Engineer: This site mixes aromatic and aliphatic side chains with exposed backbone and scattered charges. How does a helical minibinder cover the greasy parts without burying polar groups that find no partner? The target is a nuclear transport factor 2 family protein from Mesorhizobium.

Target sequence: MDESCTWHTPGKSPIAGDYEGREATFGQFGRYGGETNGTFRADLLHVMASEDGRVVGVHRNTGERNGKRLDVLCCIVFDIKNGKVIDGREHFYDLYAWDAFWA

Starting binder: MWEEEEKKREKTRLEQKIAALELDMEMVEAFYVPSRERAEEEIEKIKGSDSPESKEEIKRLKSILEAYERMFKTDFPELYEELKEQLEALQ

Here is the predicted structure of the unmutated complex.
């Protein structure tokens, strides 16, 4: 991931936002593991690329938090330059479930 | 000429997939370190209990850690190597 990359988590939960830079982005990723007491998983199901090289990764996100259970699919659209990801944008199949989990 | 253009596009797609997979491995590792720490702390906290609930929780936490280790030791390396082999076959 590029040092100046950007990352976009949608929704209205406390973890939603536009994160600028590698440090902010990975800090947010660390919250997924830390706030689910080690139960968070993001299982990669597919990696797809368009003819112009746009990449989409499809993940199954699961976890447990505060008596709630998460099981949603997410598409992440990646922008890549010089062999490094410079932007990532998450698109959840069920954003309401994602927001409720992190509420 | 046409076939050469398709080969270049396929090389580009593979290179981009590899870059995304490399980030995906870094991202999952960022989940894993805090997850392992918290799971190990919880196991240590409750390991002296003999209740059915504590035993079941320990089993569940260990299963999650094993799944992470499978990802790093098997799943990611296999996909990464597969993409690298496909890219090499085009060169």
């Amino acid at each position: 991931m590029d040092e100046s990359c950007t990352w976009h988590t949608p929704g209205k939960s406390p973890i939603a936002g536009d994160y600028e830079g590698r440090e902010a982005t990975f800090g947010q990723f660390g919250r997924y593991g830390g706030e689910t007491n080690g139960t968070f998983r993001a299982d990669l199901l597919h990696v797809m690329a368009s003819e112009d090289g746009r990449v989409v990764g499809v993940h199954r996100n699961t976890g447990e938090r505060n008596g709630k259970r998460l099981d949603v699919l997410c598409c992440i659209v990646f922008d890549i330059k010089n062999g490094k990801v410079i932007d990532g944008r998450e698109h959840f199949y069920d954003l309401y479930a994602w927001d409720a989990f992190w509420a | 000429m046409w076939e050469e253009e398709e080969k270049k596009r396929e090389k580009t797609r593979l290179e981009q997939k590899i870059a995304a997979l490399e980030l995906d491995m870094e991202m999952v590792e960022a989940f894993y370190v805090p997850s392992r720490e918290r799971a190990e702390e919880e196991i240590e906290k409750i390991k002296g209990s003999d209740s059915p609930e504590s035993k079941e929780e320990i089993k569940r936490l260990k299963s999650i850690l094993e799944a992470y280790e499978r990802m790093f030791k098997t799943d990611f390396p296999e996909l990464y190597e597969e993409l690298k082999e496909q890219l090499e076959a085009l060169q």

Analyst: We can compare candidates, though every structure and binding effect here is computed, not measured. Mutations are always in the binder, and the residues they contact are the target's. The starting binder is our baseline until a candidate outranks it.

Engineer: Take E26K, F31Y and P34E, in the first helix. E26 forms a salt bridge with R22 and rests on F26, F31 sits against F29, Y32, F40 and A42, and P34 meets G30. Which is predicted to bind more strongly, candidate or baseline?

Analyst: The baseline, by far. The candidate has no reliable placement, so its contacts are unknown. Lysine might repel target R22, or tyrosine might bury an unpaired hydroxyl.

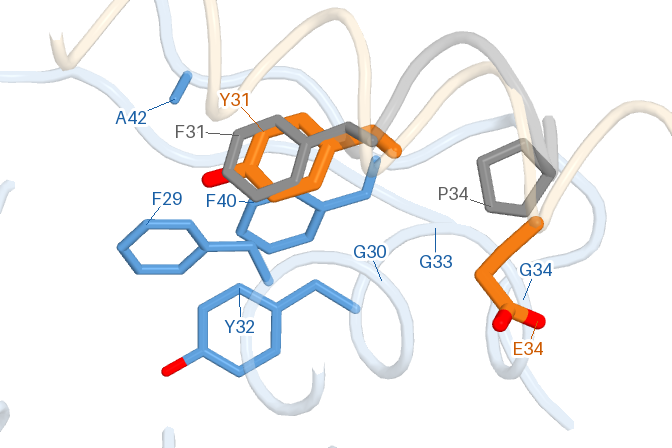
F31Y and P34E near target F29, G30, Y32 and F40, with old side chains gray, new ones orange and target residues blue. Throughout, dashed lines are the polar contacts of just the one model drawn; the text goes by what most predictions agree on, which may be fewer bonds.

Engineer: Consider Q16R, K17Q and E26Q. Q16 hydrogen-bonds to the G53 backbone and touches I80, K17 lies along V47, M48 and A49, and E26 pairs with R22. True or false: predicted binding weakens.

Analyst: True, so the baseline stands. The binder's position is again uncertain. Neutral glutamine cannot keep the salt bridge to target R22, but the other mutations may matter as much.

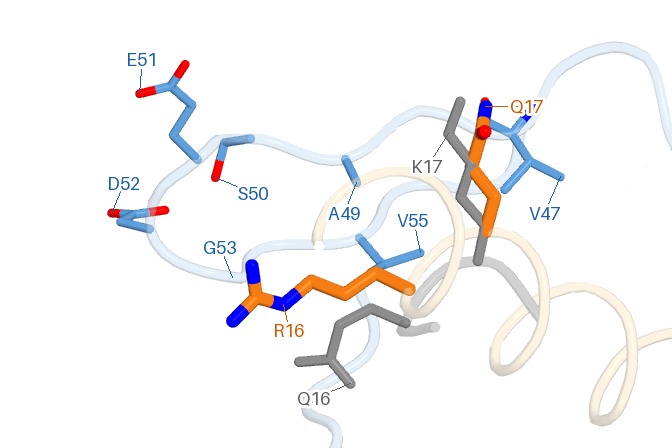
Q16R and K17Q near target V47, A49 and G53.

Engineer: R9 pairs with E51, and R13 lies on A49 and S50. Were the binder to carry R9E and R13N, plus E26L at the R22 salt bridge and F31Y in the aromatic patch, how would it fare?

Analyst: Likely far worse than the baseline, with no dependable model of the complex. Both charge pairs are removed, and glutamate could repel target E51.

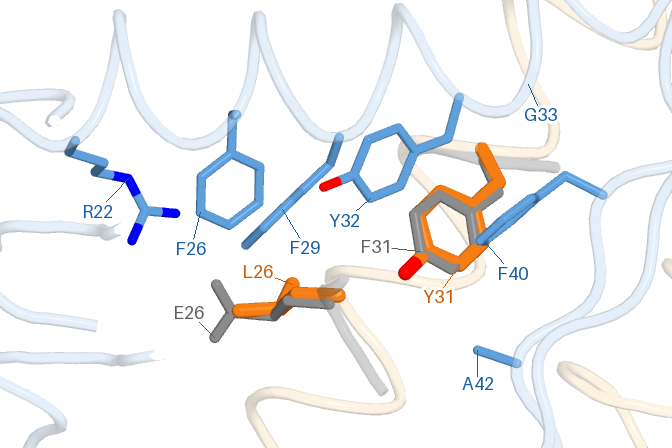
F31Y and E26L near target R22, F26, F29 and F40.

Engineer: A20 fits against V55 and F78. Is a candidate with A20T, plus F31Y beside F29 and F40, predicted to bind more tightly?

Analyst: No, much less tightly in the prediction, and its placement is unresolved. Both mutations add a hydroxyl at a nonpolar contact. F31Y recurs in these large losses, which makes it suspect, but it never appears alone.

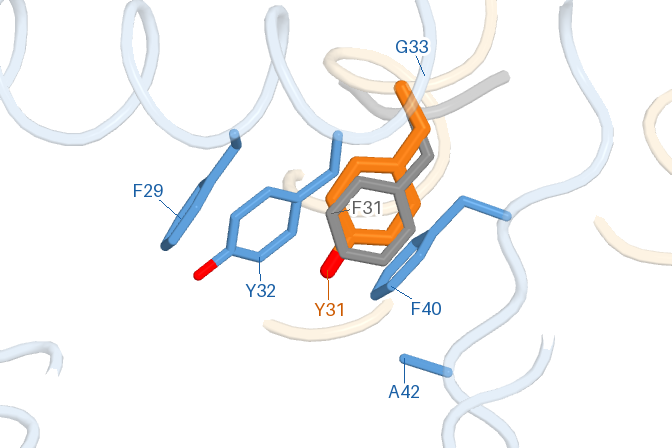
F31Y near target F29, Y32, F40 and A42.

Engineer: Now R9K, V28E, F31W and A67F. R9 pairs with E51, V28 grazes A42, F31 occupies the aromatic patch, and A67, in the second helix, brushes R41. How does this candidate rank?

Analyst: The baseline is predicted to bind more strongly. With no trustworthy geometry, I can only suggest that tryptophan crowds the patch or that glutamate sits badly beside it.

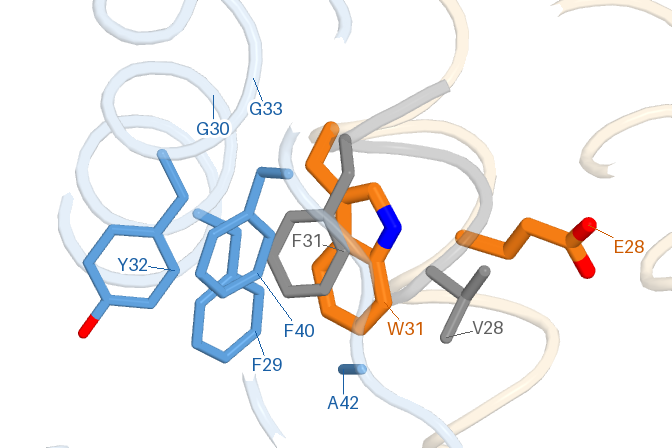
F31W and V28E near target F29, Y32, F40 and A42.

Engineer: L23 nestles among M1, W7, F26, F78 and V85, while I43 has no lasting target contact. True or false: L23F with I43V is predicted to bind less tightly.

Analyst: False; predicted binding is far tighter, and this becomes the baseline. F23 keeps the leucine's partners and also reaches target F29, while V43 stays off the interface. The larger, flat ring probably fills this aromatic pocket better, though L23F is not tested separately.

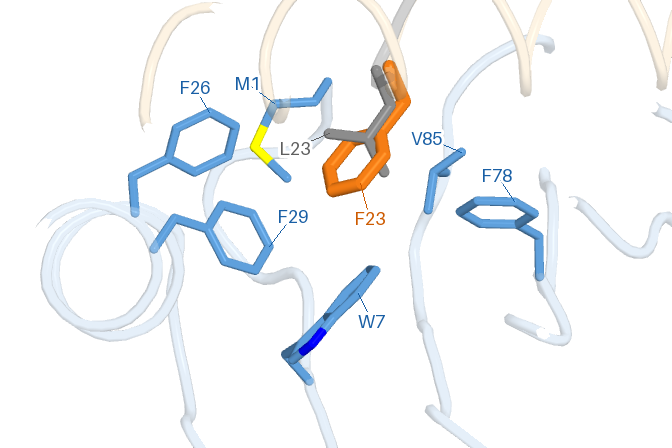
L23F among target W7, F26, F29, F78 and V85.

Engineer: M27 touches W7, F29 and I76, and S35 touches G38. How would M27K with S35N fare?

Analyst: Likely worse than the baseline. N35 gains a hydrogen bond to the target's G33 backbone, but K27 retains only F29, and the binder's A30 and P34 lose contacts. A charged tip plausibly suits this greasy recess poorly.

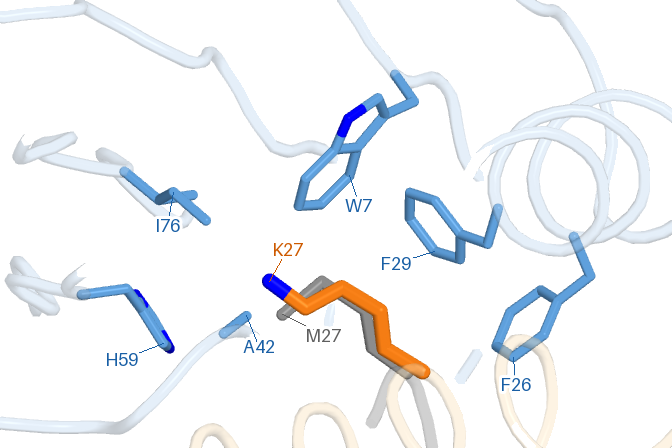
M27K near target W7, F29 and I76.

Engineer: M27 sits in that same recess, and P34 covers G30 and G33. Is M27Q with P34N expected to bind more tightly?

Analyst: No, less tightly, as modelled. Q27 also loses target W7 and I76, and N34 keeps only G33. Since a neutral amide gives up the same contacts as lysine, polarity itself may be the difficulty at 27.

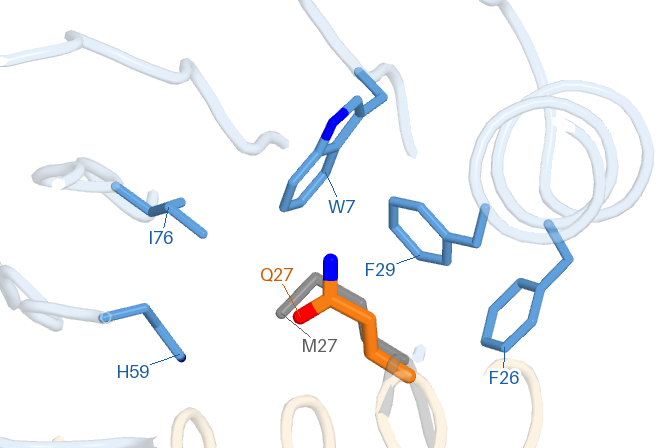
M27Q near target W7, F29 and I76.

Engineer: Rank R13I, Q16H and Y68G against the baseline. R13 lies on A49 and S50, Q16 bonds to the G53 backbone and touches I80, and Y68 bonds to the F40 backbone.

Analyst: The candidate appears stronger in the prediction and becomes the baseline. I13 rests on target A49 and E51, and H16 hydrogen-bonds to the backbone of both E51 and G53. The binder's R9 and T12 also settle against E51, while G68 merely skims R41. A closer grip on the E51 loop may outweigh the lost tyrosine bond, but the mutations share the credit.

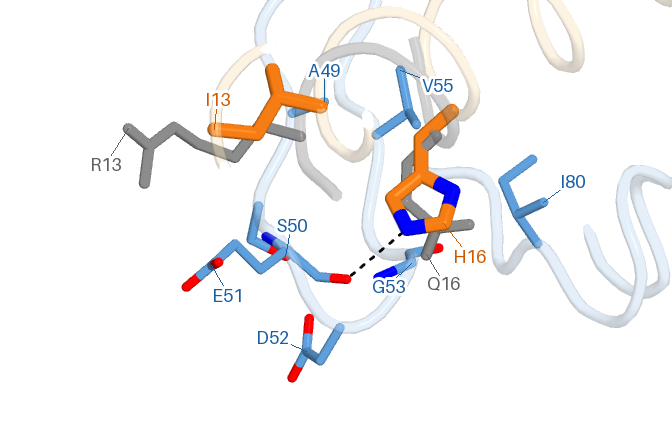
Q16H and R13I near target A49, E51, G53 and I80.

Engineer: In the second helix, R60 has no persistent partner, while I64 covers G38 and T39 and makes a backbone hydrogen bond to R41. True or false: R60V with I64G is expected to bind less tightly.

Analyst: True, according to the prediction. V60 only brushes the target, and G64 hardly reaches G38 and T39. Glycine probably leaves that loop uncovered and may loosen the helix, despite small contact gains elsewhere.

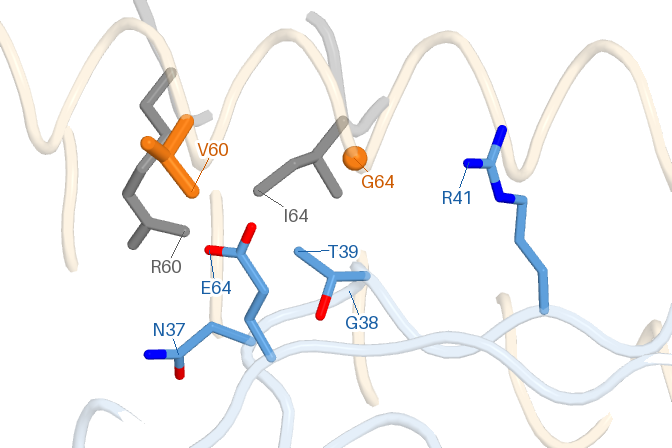
I64G and R60V near target G38, T39 and R41.

Engineer: I13 contacts A49 and E51, K17 spans V47, M48 and A49, R60 is unengaged, and A67 grazes R41. How would I13V, K17I, R60D and A67Q fare?

Analyst: Likely worse than the baseline. V13 keeps its partners, and D60 and Q67 add nothing evident. I17 loses target M48, and the binder's L79 leaves L44. Lysine's long chain may follow this strand better than a branched one.

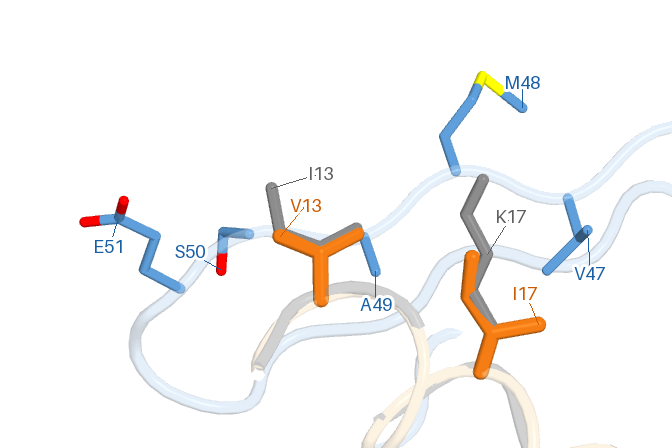
K17I and I13V near target V47, M48, A49 and E51.

Engineer: Is a candidate with K17Y, A19V, L21V and F31V predicted to bind more tightly? K17 lies on that strand, A19 meets I80 and G83, L21 skims L44, and F31 contacts F29, Y32 and F40.

Analyst: No, predicted binding is far weaker. V19 adds target K84, but Y17 keeps only V47, V21 disengages, and V31 loses Y32. The second helix also loses contacts. Valine may be too small to fill the space at 31.

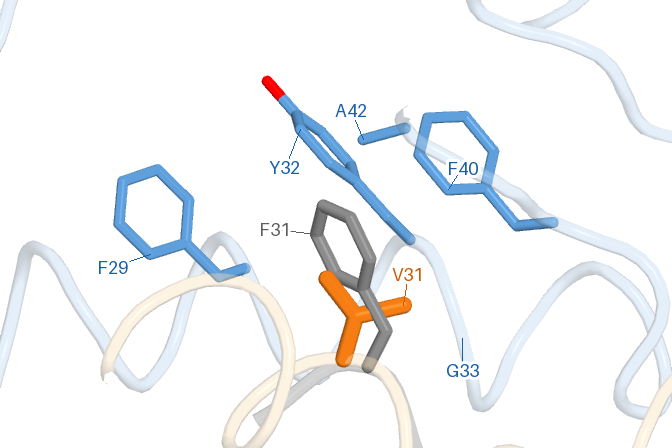
F31V near target F29, Y32 and F40.

Engineer: Rank H16I, K17W, F23V and R38A. H16 holds the E51 and G53 backbone, K17 follows V47 through A49, F23 fills the pocket by W7, and R38 brushes G34.

Analyst: The baseline is predicted to be much stronger, and the candidate's placement is unreliable. Isoleucine cannot make histidine's side-chain hydrogen bonds, and valine probably underfills the pocket.

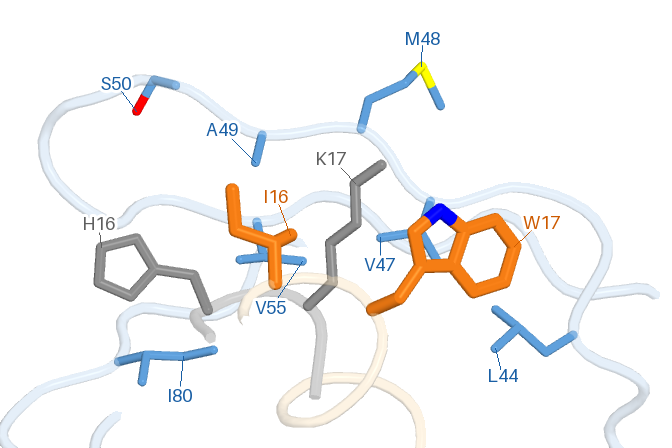
H16I and K17W near target V47, M48, A49 and I80.

Engineer: D24 hydrogen-bonds to H59, M25 has no stable contact, A30 grazes F26, F29 and G30, and S35 bonds to the G33 backbone. True or false: D24M, M25I, A30G and S35A weaken predicted binding.

Analyst: False; the candidate is predicted to bind more tightly and becomes the baseline. M24 lies against target L44, H59 and F78, while I25, G30 and A35 make little or no contact. The binder's M27 regains W7, and its P34 regains G30. Replacing a carboxylate with a flexible nonpolar chain plausibly repays the lost hydrogen bonds, although D24M is not isolated.

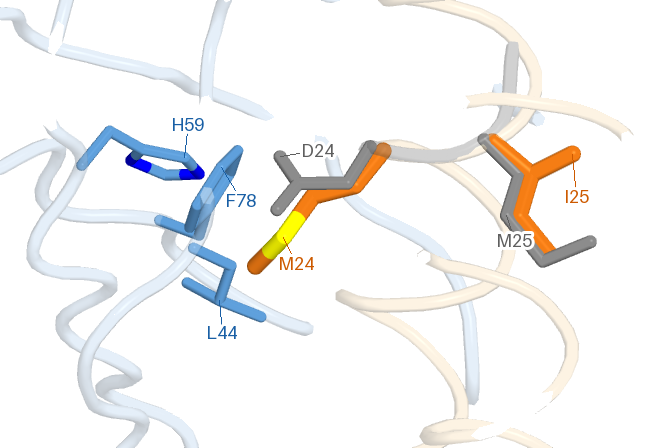
D24M and M25I near target L44, H59 and F78.

Engineer: G48 makes no regular contact, and G68 skims R41. How would G48K with G68Y fare?

Analyst: Likely worse than the baseline. K48 stays unengaged. Y68 restores the bond to the target's F40 backbone and touches G38, but R41 loses its backbone hydrogen bond with binder A67 and its salt bridge with binder D75. The ring may displace the second helix, consistent with the earlier gain that includes Y68G.

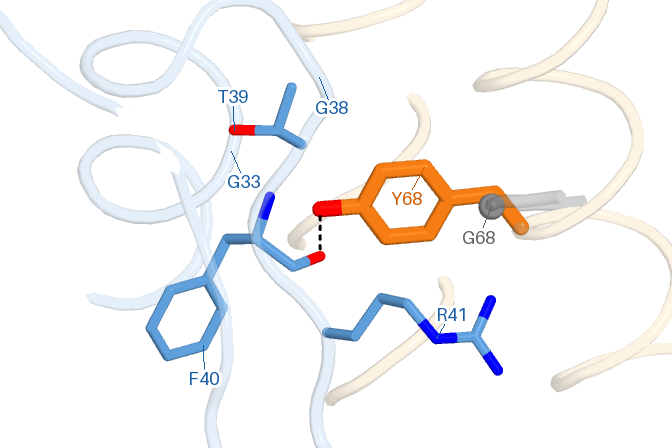
G68Y near target G38, F40 and R41.

Engineer: With K17E, M27F, V28A and F31H, is the candidate expected to bind more tightly? K17 spans V47 through A49, M27 touches W7, F29 and I76, V28 grazes A42, and F31 contacts F29, Y32, F40 and A42.

Analyst: No, far less tightly in the prediction. E17 loses target M48, F27 keeps only F29, and A28 and H31 have no lasting contacts. Histidine may be too polar for its patch. Phenylalanine at 27 loses the same partners as lysine and glutamine, suggesting that shape matters there alongside polarity.

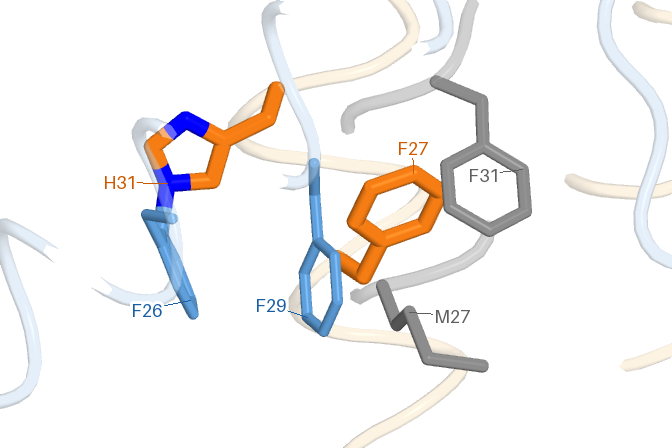
F31H and M27F near target F26 and F29, with the old binder laid onto the new pose.

Engineer: Which design is best overall?

Analyst: The baseline carrying R13I, Q16H, L23F, D24M, M25I, A30G, S35A, I43V and Y68G. It is predicted to bind far better than the start, with a confidently modelled interface.

Final binder: MWEEEEKKREKTILEHKIAALEFMIEMVEGFYVPARERAEEEVEKIKGSDSPESKEEIKRLKSILEAGERMFKTDFPELYEELKEQLEALQ

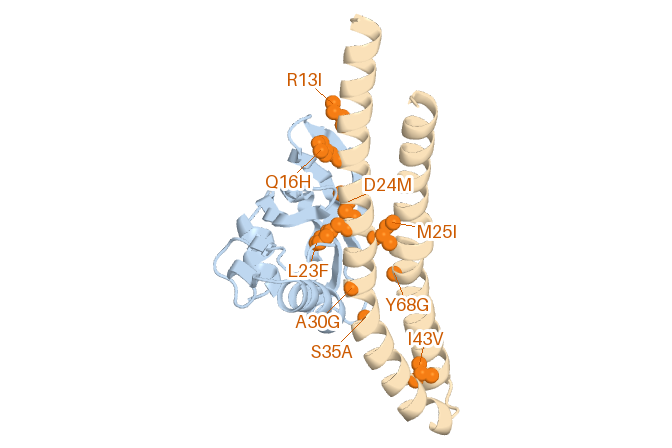
The whole final complex, with the target pale blue, the binder pale orange and side chains that differ from the start as orange spheres.

Engineer: So what does this target want from a binder?

Analyst: The predictions favor a nonpolar face on the first helix: phenylalanine at 23 in the pocket around target W7 and F78, flexible methionines at 24 and 27, and phenylalanine at 31 against target F29, Y32 and F40. Around it, they favor binder H16 bonding to loop backbone, I13 beside it, a long K17 along the strand, a small A20, and E26 paired with target R22. On the second helix, they favor I64 covering the target's G38 and T39, and little bulk at 68, apparently letting the helix engage target R41.

They discourage polar or bulky replacements at 27, glycine at 64, and every tested substitution at 17, 26 and 31. Mutations always come in groups here, so these preferences for individual positions remain inferences.